# Fitting a nanobody to the helices of Mini-ribonuclease 3

The starting design was a 118-residue nanobody set against a helical face of its target, Mini-ribonuclease 3. All structures and outcomes described here were predicted rather than measured, and real binding may differ.

Target sequence: MDNQQDNHIKLLNPLTLAYMGDAVLDQYVRTYIVLKLKSKPNKLHQMSKKYVSAKSQAQTLEYLMEQEWFTDEEMDILKRGRNAKSHTKAKNTDVQTYRKSSAIEAVIGFLYLEKREERLEALLNKIITIVNER

Starting nanobody: EVQLQASGGGLVQPGGSLRLSCAASGINLDYILVSWYRQAPGKQREVVATIMGENVITYQDSVEGRFTISRDMAKNTVYLQMNSLKPEDTAVYFCNAKLVVNLSKGYWGQGTQVTVSS

The two are predicted to dock like this:
Amino acid sequence: MDNQQDNHIKLLNPLTLAYMGDAVLDQYVRTYIVLKLKSKPNKLHQMSKKYVSAKSQAQTLEYLMEQEWFTDEEMDILKRGRNAKSHTKAKNTDVQTYRKSSAIEAVIGFLYLEKREERLEALLNKIITIVNER
Amino acid sequence: EVQLQASGGGLVQPGGSLRLSCAASGINLDYILVSWYRQAPGKQREVVATIMGENVITYQDSVEGRFTISRDMAKNTVYLQMNSLKPEDTAVYFCNAKLVVNLSKGYWGQGTQVTVSS
Repeated sequence: MDNQQDNHIKLLNPLTLAYMGDAVLDQYVRTYIVLKLKSKPNKLHQMSKKYVSAKSQAQTLEYLMEQEWFTDEEMDILKRGRNAKSHTKAKNTDVQTYRKSSAIEAVIGFLYLEKREERLEALLNKIITIVNER
Repeated sequence: EVQLQASGGGLVQPGGSLRLSCAASGINLDYILVSWYRQAPGKQREVVATIMGENVITYQDSVEGRFTISRDMAKNTVYLQMNSLKPEDTAVYFCNAKLVVNLSKGYWGQGTQVTVSS
């Protein structure tokens, strides 16, 4: 007898999706930086910050929303993520910036857990491109 | 279904040039890791050039300065422009596409023969 709850990935708590998305984004960014920089390890951590900081992620989300880049399904995830009110106090980051960064991470986590690898790649590469052009 | 097709090989004299094409269907090459590999008879397949996203490009030392990898987003095609060809460049050339989010999974095209001899 199957005693698992129906765990449709779309219905997971947005903060849980963002938890996974944070790791996925970080791995992608590190891969990009390692391939780009090759043998310059002393700059790796500094370079990562410009892509993964809450401020950077919030700015990227705003741009992609303005461009209407997200699918309807992804927009549902984003809206739930931006409306989540279970946050603890965020240090040194205003609440709206944190909500936006968590929302884009929730989409990343969703795409990863759903194994939507091509769409995930497109989003992650787009994030890199946007940050590089800023 | 993902399909990659390498083409543009042929017979050329030393010092000559060829342009290889890797055309894709079923996957968008614009934002993934695309590599050209080559395999000479009796040797292991080796990476020659790699492009990731718009502008992260690497070359094997022996071809840097002679080969140029590029892409055409409208045609969903990646190119390898090979100049100043040497007999040592003789091999079957393959294109490979990998998602950065899953580097253990990749797609291979059929190869195209490049022969450099006088």

Residues are numbered sequentially along each chain, not by an antibody scheme. All three of the nanobody's binding loops met the target. In CDR1, Tyr31 and Ile32 rested against target Asn125 and Glu121, respectively. In CDR2, Met52 and Val56 covered target Tyr28, Tyr32 and Lys36, while Glu54 sat near the like-charged target Glu133. In CDR3, Leu99, Val100 and Val101 lay across a surface running from target Tyr28 to the acidic Glu117 and Glu121. Binder Asn102 hydrogen-bonded to target Glu117, and binder Lys105 formed a salt bridge with it.

## 1. Leu99→Lys and Val101→Met

As a variant of the starting design, Leu99→Lys with Val101→Met was a weaker predicted binder. Binder Leu99 had rested on target Glu117 and Glu121, and binder Val101 on target Tyr28, Glu117 and Leu120. The variant could not be placed reliably, so its contacts offered no explanation. The starting design remained the running best.

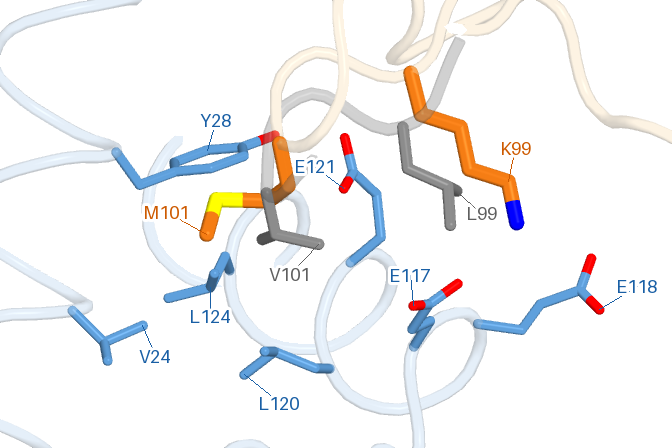
Leu99→Lys and Val101→Met near target Tyr28, Glu117, Leu120 and Glu121, with old side chains gray, new ones orange and target residues blue. These views use one predicted model apiece and draw its polar contacts as dashes; the text follows the consensus of the predictions, so the two can differ.

## 2. Gly26→Asn and Leu99→Ile

Two changes were made, Gly26→Asn and Leu99→Ile, and the predicted outcome for binding was a decline. Binder Gly26 had only grazed target Glu118. Isoleucine branches closer to the backbone than leucine and might have fitted target Glu117 and Glu121 differently, but without a trustworthy pose neither change could be singled out.

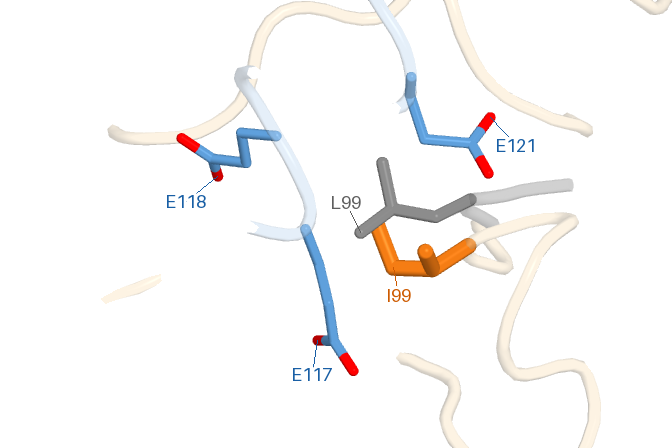
Leu99→Ile beside target Glu117, Glu118 and Glu121.

## 3. Ile27→Lys and Lys105→Tyr

Ile27→Lys with Lys105→Tyr rendered the nanobody less potent in predicted binding. Binder Ile27 had made only marginal contact with target Glu118, whereas binder Lys105 had paired with target Glu117. Tyrosine cannot form that salt bridge, a plausible cost, although the new pose was uncertain and either change could have contributed.

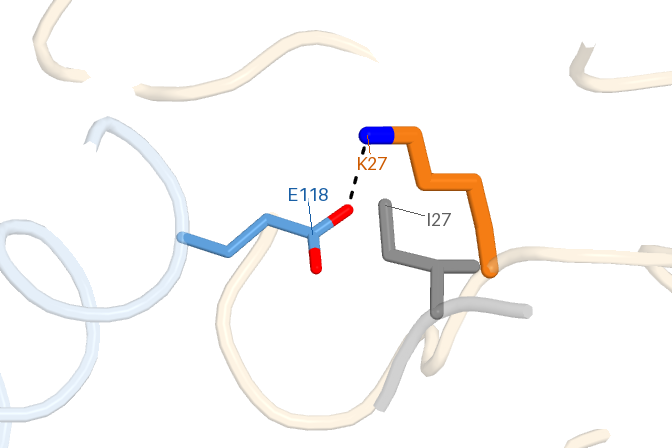
Ile27→Lys near target Glu118.

## 4. Gly53→Arg and Leu99→Arg

Modeled here were Gly53→Arg and Leu99→Arg, which appeared to leave binding about the same. Binder Arg53 hydrogen-bonded to target Asn125 and Thr129, where glycine had hardly reached the surface. Binder Arg99 kept leucine's packing against target Glu117 and Glu121 and added salt bridges to them.

However, binder Val100 lost its packing and backbone hydrogen bond to target Glu121, and binder Val101 shifted from target Glu117 to Glu121. Gains and losses may have cancelled, and the starting design stayed.

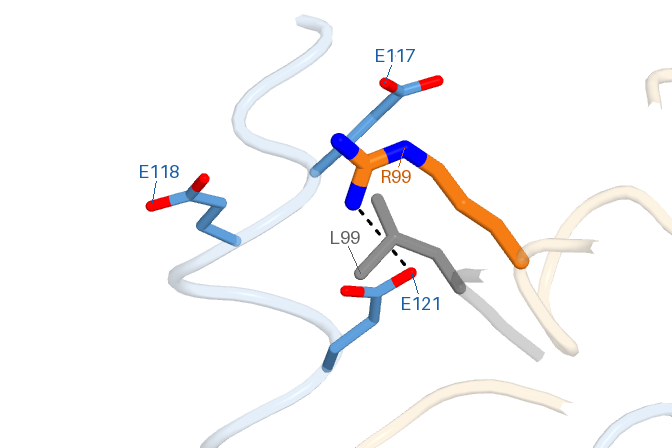
Leu99→Arg beside target Glu117, Glu118 and Glu121.

## 5. Gly53→Val

As a variant of the running best, Gly53→Val was predicted to be a far stronger binder. Glycine had only brushed target Asn125, but valine nestled against target Tyr32, Asn125 and Ile128. Next door, binder Glu54 gained packing on target Tyr32 and hydrogen bonds to target Thr129 and Asn132, although CDR3 gave up some packing.

A compact hydrophobic side chain probably filled space that glycine left empty, and it may also have steadied the loop. This variant became the running best.

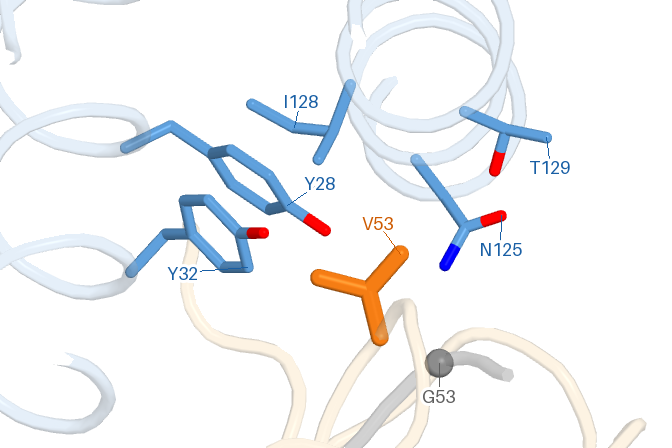
Gly53→Val among target Tyr28, Tyr32, Asn125, Ile128 and Thr129.

## 6. Leu33→Tyr and Leu99→Lys

The binder received Leu33→Tyr and Leu99→Lys, and the computed outcome was a steep decline in binding. Binder Leu33 had scarcely met target Leu35, and no dependable pose showed where the larger ring went. Lysine at binder position 99 had now appeared in two losing variants, despite the nearby target Glu117 and Glu121, but never alone, so its own effect remained unknown.

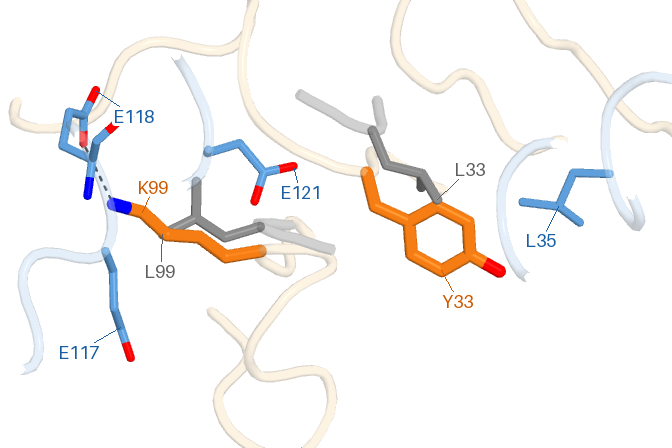
Leu33→Tyr and Leu99→Lys with target Leu35, Glu117, Glu118 and Glu121.

## 7. Ile27→Gly and Val101→Thr

Ile27→Gly with Val101→Thr left the nanobody far less potent in modeled binding. Binder Val101 had leaned on target Glu117 and Leu120, while binder Ile27 lay at the fringe. Threonine may have put a hydroxyl against a greasy surface, or glycine may have loosened CDR1, but the pose was too uncertain to tell.

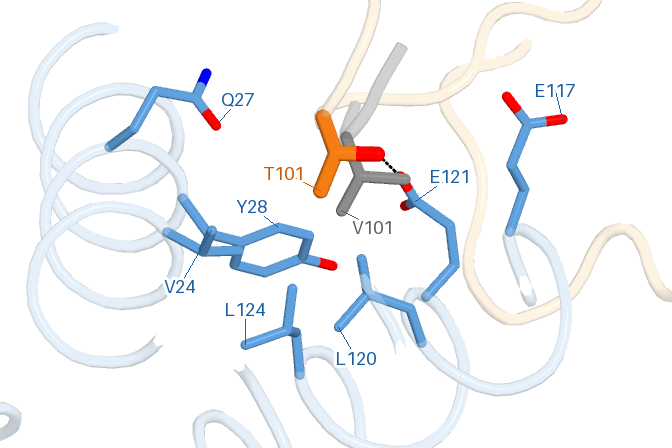
Val101→Thr near target Tyr28, Glu117, Leu120 and Glu121.

## 8. Ile27→Leu and Ile32→Val

When Ile27→Leu and Ile32→Val were modeled, binding appeared essentially unaffected. Binder Leu27 made fuller contact with target Glu118, while the shorter binder Val32 nearly lost touch with target Glu121. Elsewhere, binder Asp30 gained a backbone hydrogen bond to target Asn125, and binder Tyr31 and Met52 shed some packing. It looked like an even trade, and neither change was kept.

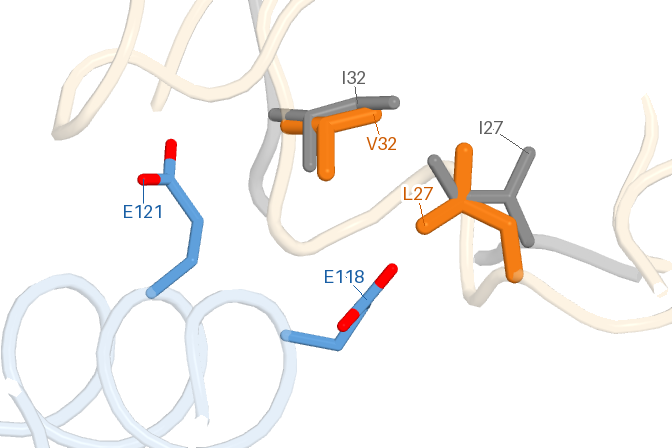
Ile27→Leu and Ile32→Val beside target Glu118 and Glu121.

## 9. Tyr31→Leu and Ile32→Leu

The variant carrying Tyr31→Leu and Ile32→Leu was a stronger predicted binder than the running best. Binder Leu31 kept tyrosine's contacts with target Ala122 and Asn125 but let go of target Glu121, which binder Leu32 still covered. The backbone of binder Asp30 gained a hydrogen bond to target Asn125, and binder Val100 regained its packing against target Glu121.

The leucines may have let CDR1 settle more comfortably on the helix. Both were carried forward, with the credit belonging to the pair.

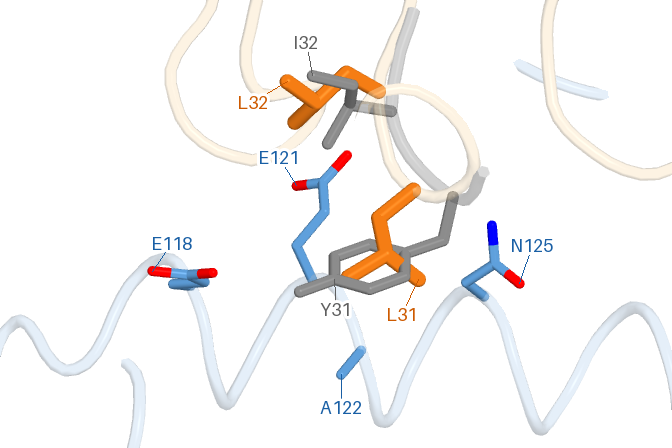
Tyr31→Leu and Ile32→Leu with target Glu118, Glu121, Ala122 and Asn125.

## 10. Val56→Phe

A single change, Val56→Phe, brought a large decline in predicted binding. Valine had fitted against target Tyr32, Leu35 and Lys36, and phenylalanine lost the Leu35 contact. Binder Met52 also left target Thr31, and binder Glu54 lost its packing on target Tyr32 and its hydrogen bond to target Thr129. The ring was probably too bulky for CDR2 to stay well seated.

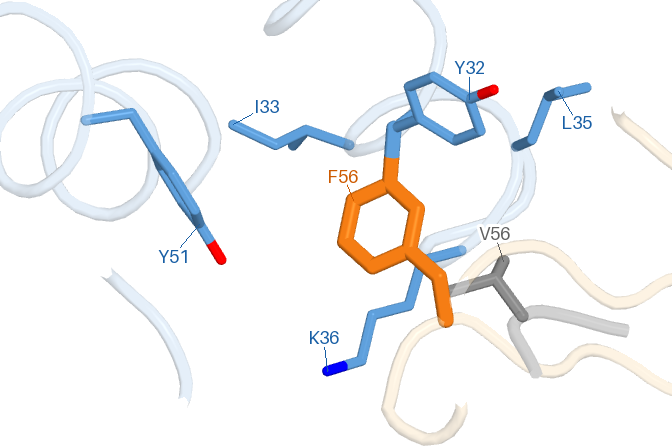
Val56→Phe near target Tyr32, Leu35 and Lys36.

## 11. Met52→Tyr

Met52→Tyr rendered the binder far less potent in the prediction. Flexible methionine had lain along target Tyr28, Thr31 and Tyr32. Tyrosine instead hydrogen-bonded to target Tyr28 and Glu121 and touched target Leu35, while binder Val53, Glu54 and Leu99 lost packing on target Ile128, Thr129 and Glu117, respectively. The new hydrogen bonds apparently could not repay the disruption caused by a rigid ring.

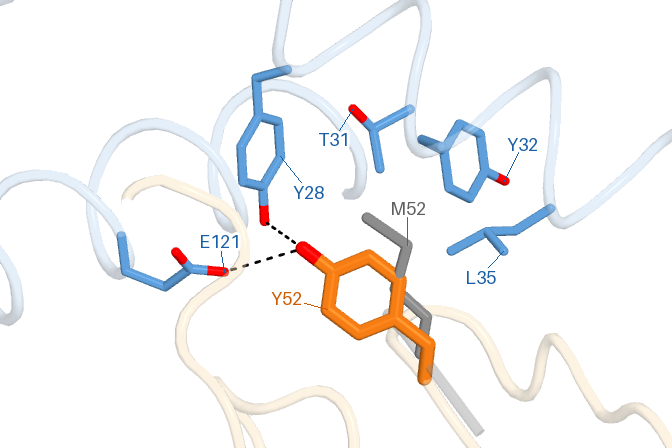
Met52→Tyr among target Tyr28, Thr31, Tyr32, Leu35 and Glu121.

## 12. Val100→Ala

The change modeled next was Val100→Ala, and it appeared to impair binding. Alanine kept the contact with target Tyr28 and the backbone hydrogen bond to target Glu121, but lost valine's packing against target Thr31 and Glu121. A lone methyl group probably covered too little of this surface, so valine stayed.

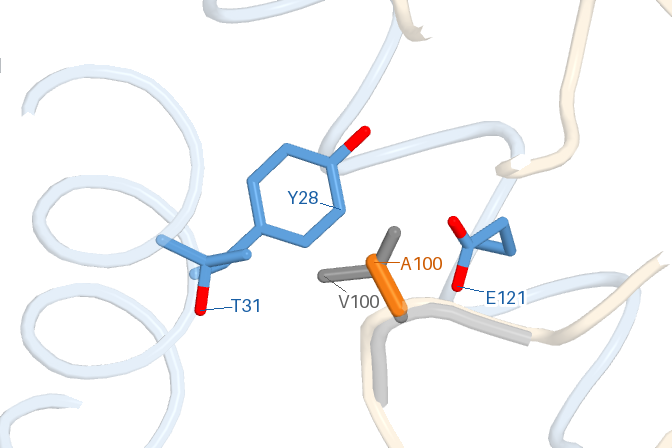
Val100→Ala beside target Tyr28, Thr31 and Glu121.

## 13. Val53→Asp

As a variant of the running best, Val53→Asp was computed to be a much weaker binder. Aspartate exchanged valine's packing against target Tyr32, Asn125 and Ile128 for a hydrogen bond to that tyrosine. Binder Glu54 also lost its contact with target Tyr32 and its hydrogen bond to target Thr129. Aspartate is close to valine in size, which suggested that its charge was the problem in this partly hydrophobic spot.

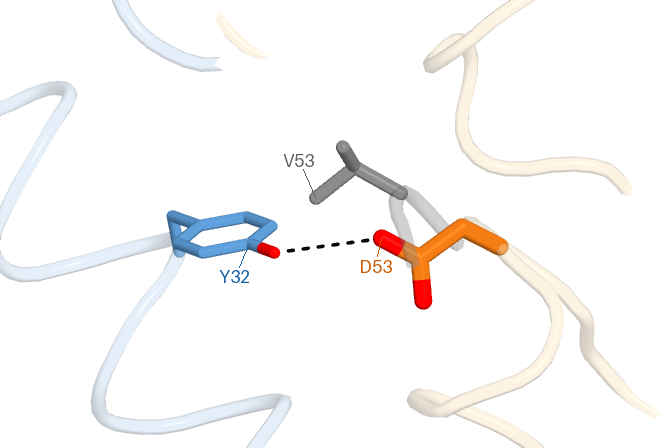
Val53→Asp near target Tyr32, with the old binder overlaid on the new pose.

## 14. Leu33→Ile and Glu54→Lys

With Leu33→Ile and Glu54→Lys, the expected outcome for binding was a sharp decline. The nanobody shifted on the target. Binder Glu54 had hydrogen-bonded to target Thr129 and Asn132, but Lys54 formed salt bridges with target Asp22 and Asp26, and binder position 33 moved from the edge of target Leu35 onto target Tyr112.

Binder Asp30, Met52 and Val53 all lost contacts. The reversed charge may have favored another acidic patch, although it was never tested alone.

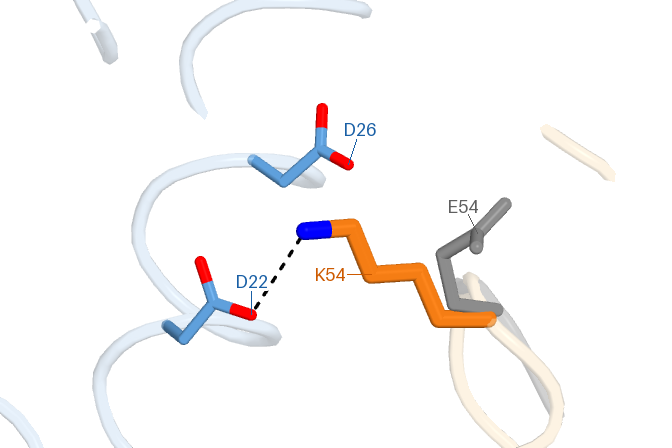
Glu54→Lys with target Asp22 and Asp26, the old binder superimposed on the new pose.

## 15. Lys105→Asp

Lys105→Asp made the nanobody a less potent binder in the model. Lysine's salt bridge to target Glu117 disappeared, and aspartate found no lasting contact. A short, negative side chain was presumably a poor partner for this acidic patch, and lysine was retained.

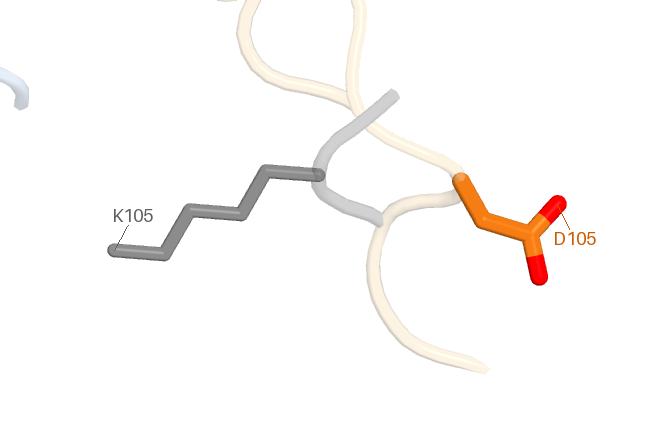
Lys105→Asp with the old binder overlaid on the new pose and no target residue close enough to draw.

## 16. Ile57→Thr and Leu99→Arg

Modeled together, Ile57→Thr and Leu99→Arg appeared to enhance binding. Binder Arg99 again added salt bridges to target Glu117 and Glu121 while preserving leucine's packing. Binder position 57 stayed peripheral, skimming target Leu35 instead of Lys38. Binder Leu31 and Met52 gained contact with target Glu121 and Leu35, respectively, while binder Val100 released target Glu121 and binder Glu54 left target Tyr32.

Charge pairing was a plausible explanation, but arginine had brought no net gain alongside Gly53→Arg, so threonine or the surrounding residues may also have mattered. Both changes entered the running best.

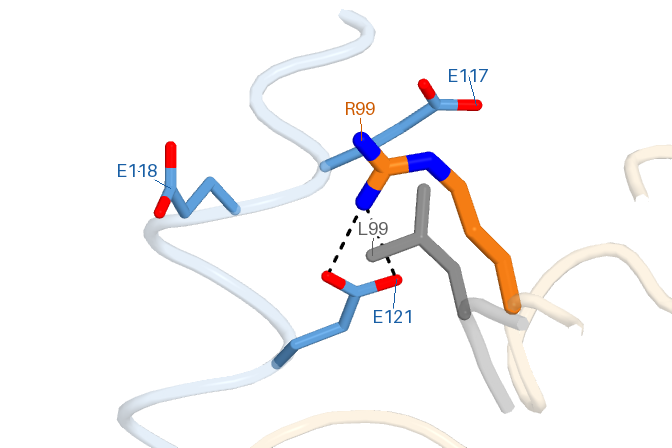
Leu99→Arg with target Glu117, Glu118 and Glu121.

## 17. Asp30→Asn and Ser104→Asn

The variant with Asp30→Asn and Ser104→Asn was predicted to be about as effective a binder as the running best. Binder residue 30 hydrogen-bonded to target Asn125 through its backbone, which asparagine did too. Neither residue at binder position 104 held a steady contact. These side chains probably contributed little, and the changes were not kept.

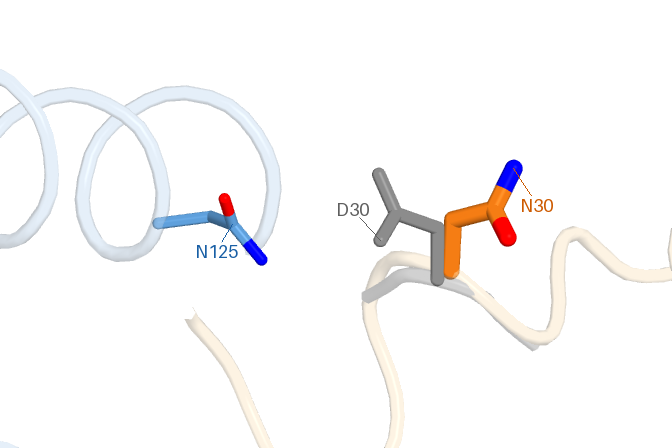
Asp30→Asn beside target Asn125.

## 18. Val100→Tyr

The change Val100→Tyr was made, and the predicted outcome was a large decline in binding. Valine had sat against target Tyr28 and Thr31, with its backbone hydrogen-bonded to target Gln27. Tyrosine may have been too large for that space, though no reliable pose emerged to show it.

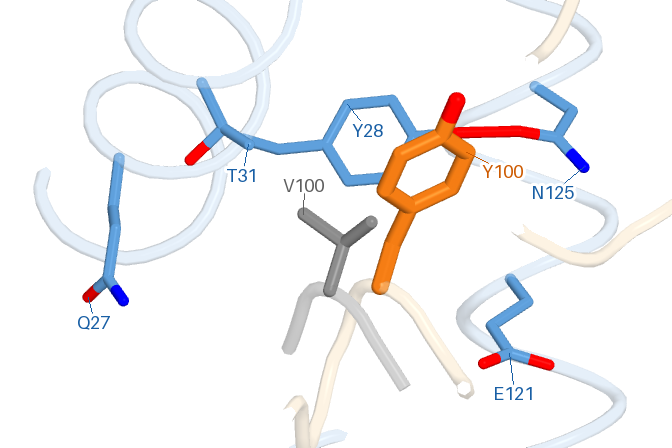
Val100→Tyr near target Gln27, Tyr28, Thr31 and Glu121.

## The final design

The overall best was variant 16, which carried Tyr31→Leu, Ile32→Leu, Gly53→Val, Ile57→Thr and Leu99→Arg. It was predicted to bind far better than the starting design, with a confidently modeled interface.

Final nanobody: EVQLQASGGGLVQPGGSLRLSCAASGINLDLLLVSWYRQAPGKQREVVATIMVENVTTYQDSVEGRFTISRDMAKNTVYLQMNSLKPEDTAVYFCNAKRVVNLSKGYWGQGTQVTVSS

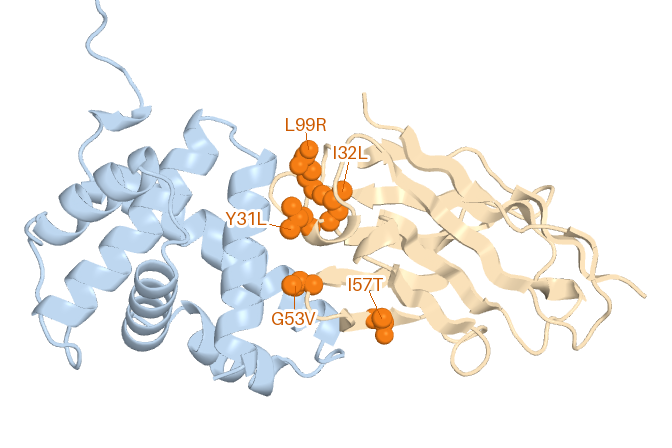
The whole final complex, with the target pale blue, the binder pale orange and side chains that differ from the start as orange spheres.

## What this target wants from a binder

The predictions favored closely fitted hydrophobic side chains over target Tyr28, Thr31, Tyr32, Leu35 and Ile128. On the binder, that meant flexible methionine at 52 and compact valines at 53, 56 and 100, with Val53 giving the clearest single gain. Binder Val101 covered target Leu120, and leucines at binder positions 31 and 32 were favored as a pair.

Polar contacts flanked this core. Binder Glu54 hydrogen-bonded to target Thr129 and Asn132, while the acidic target Glu117 and Glu121 were met by long, positive side chains: binder Lys105 and, on less direct evidence, Arg99.

The predictions disfavored aromatic rings at binder positions 52, 56 and 100, alanine at 100, and aspartate at 53 or 105. New hydrogen bonds or salt bridges were not enough in variants that disturbed the packing of CDR2, so preserving that fit came first.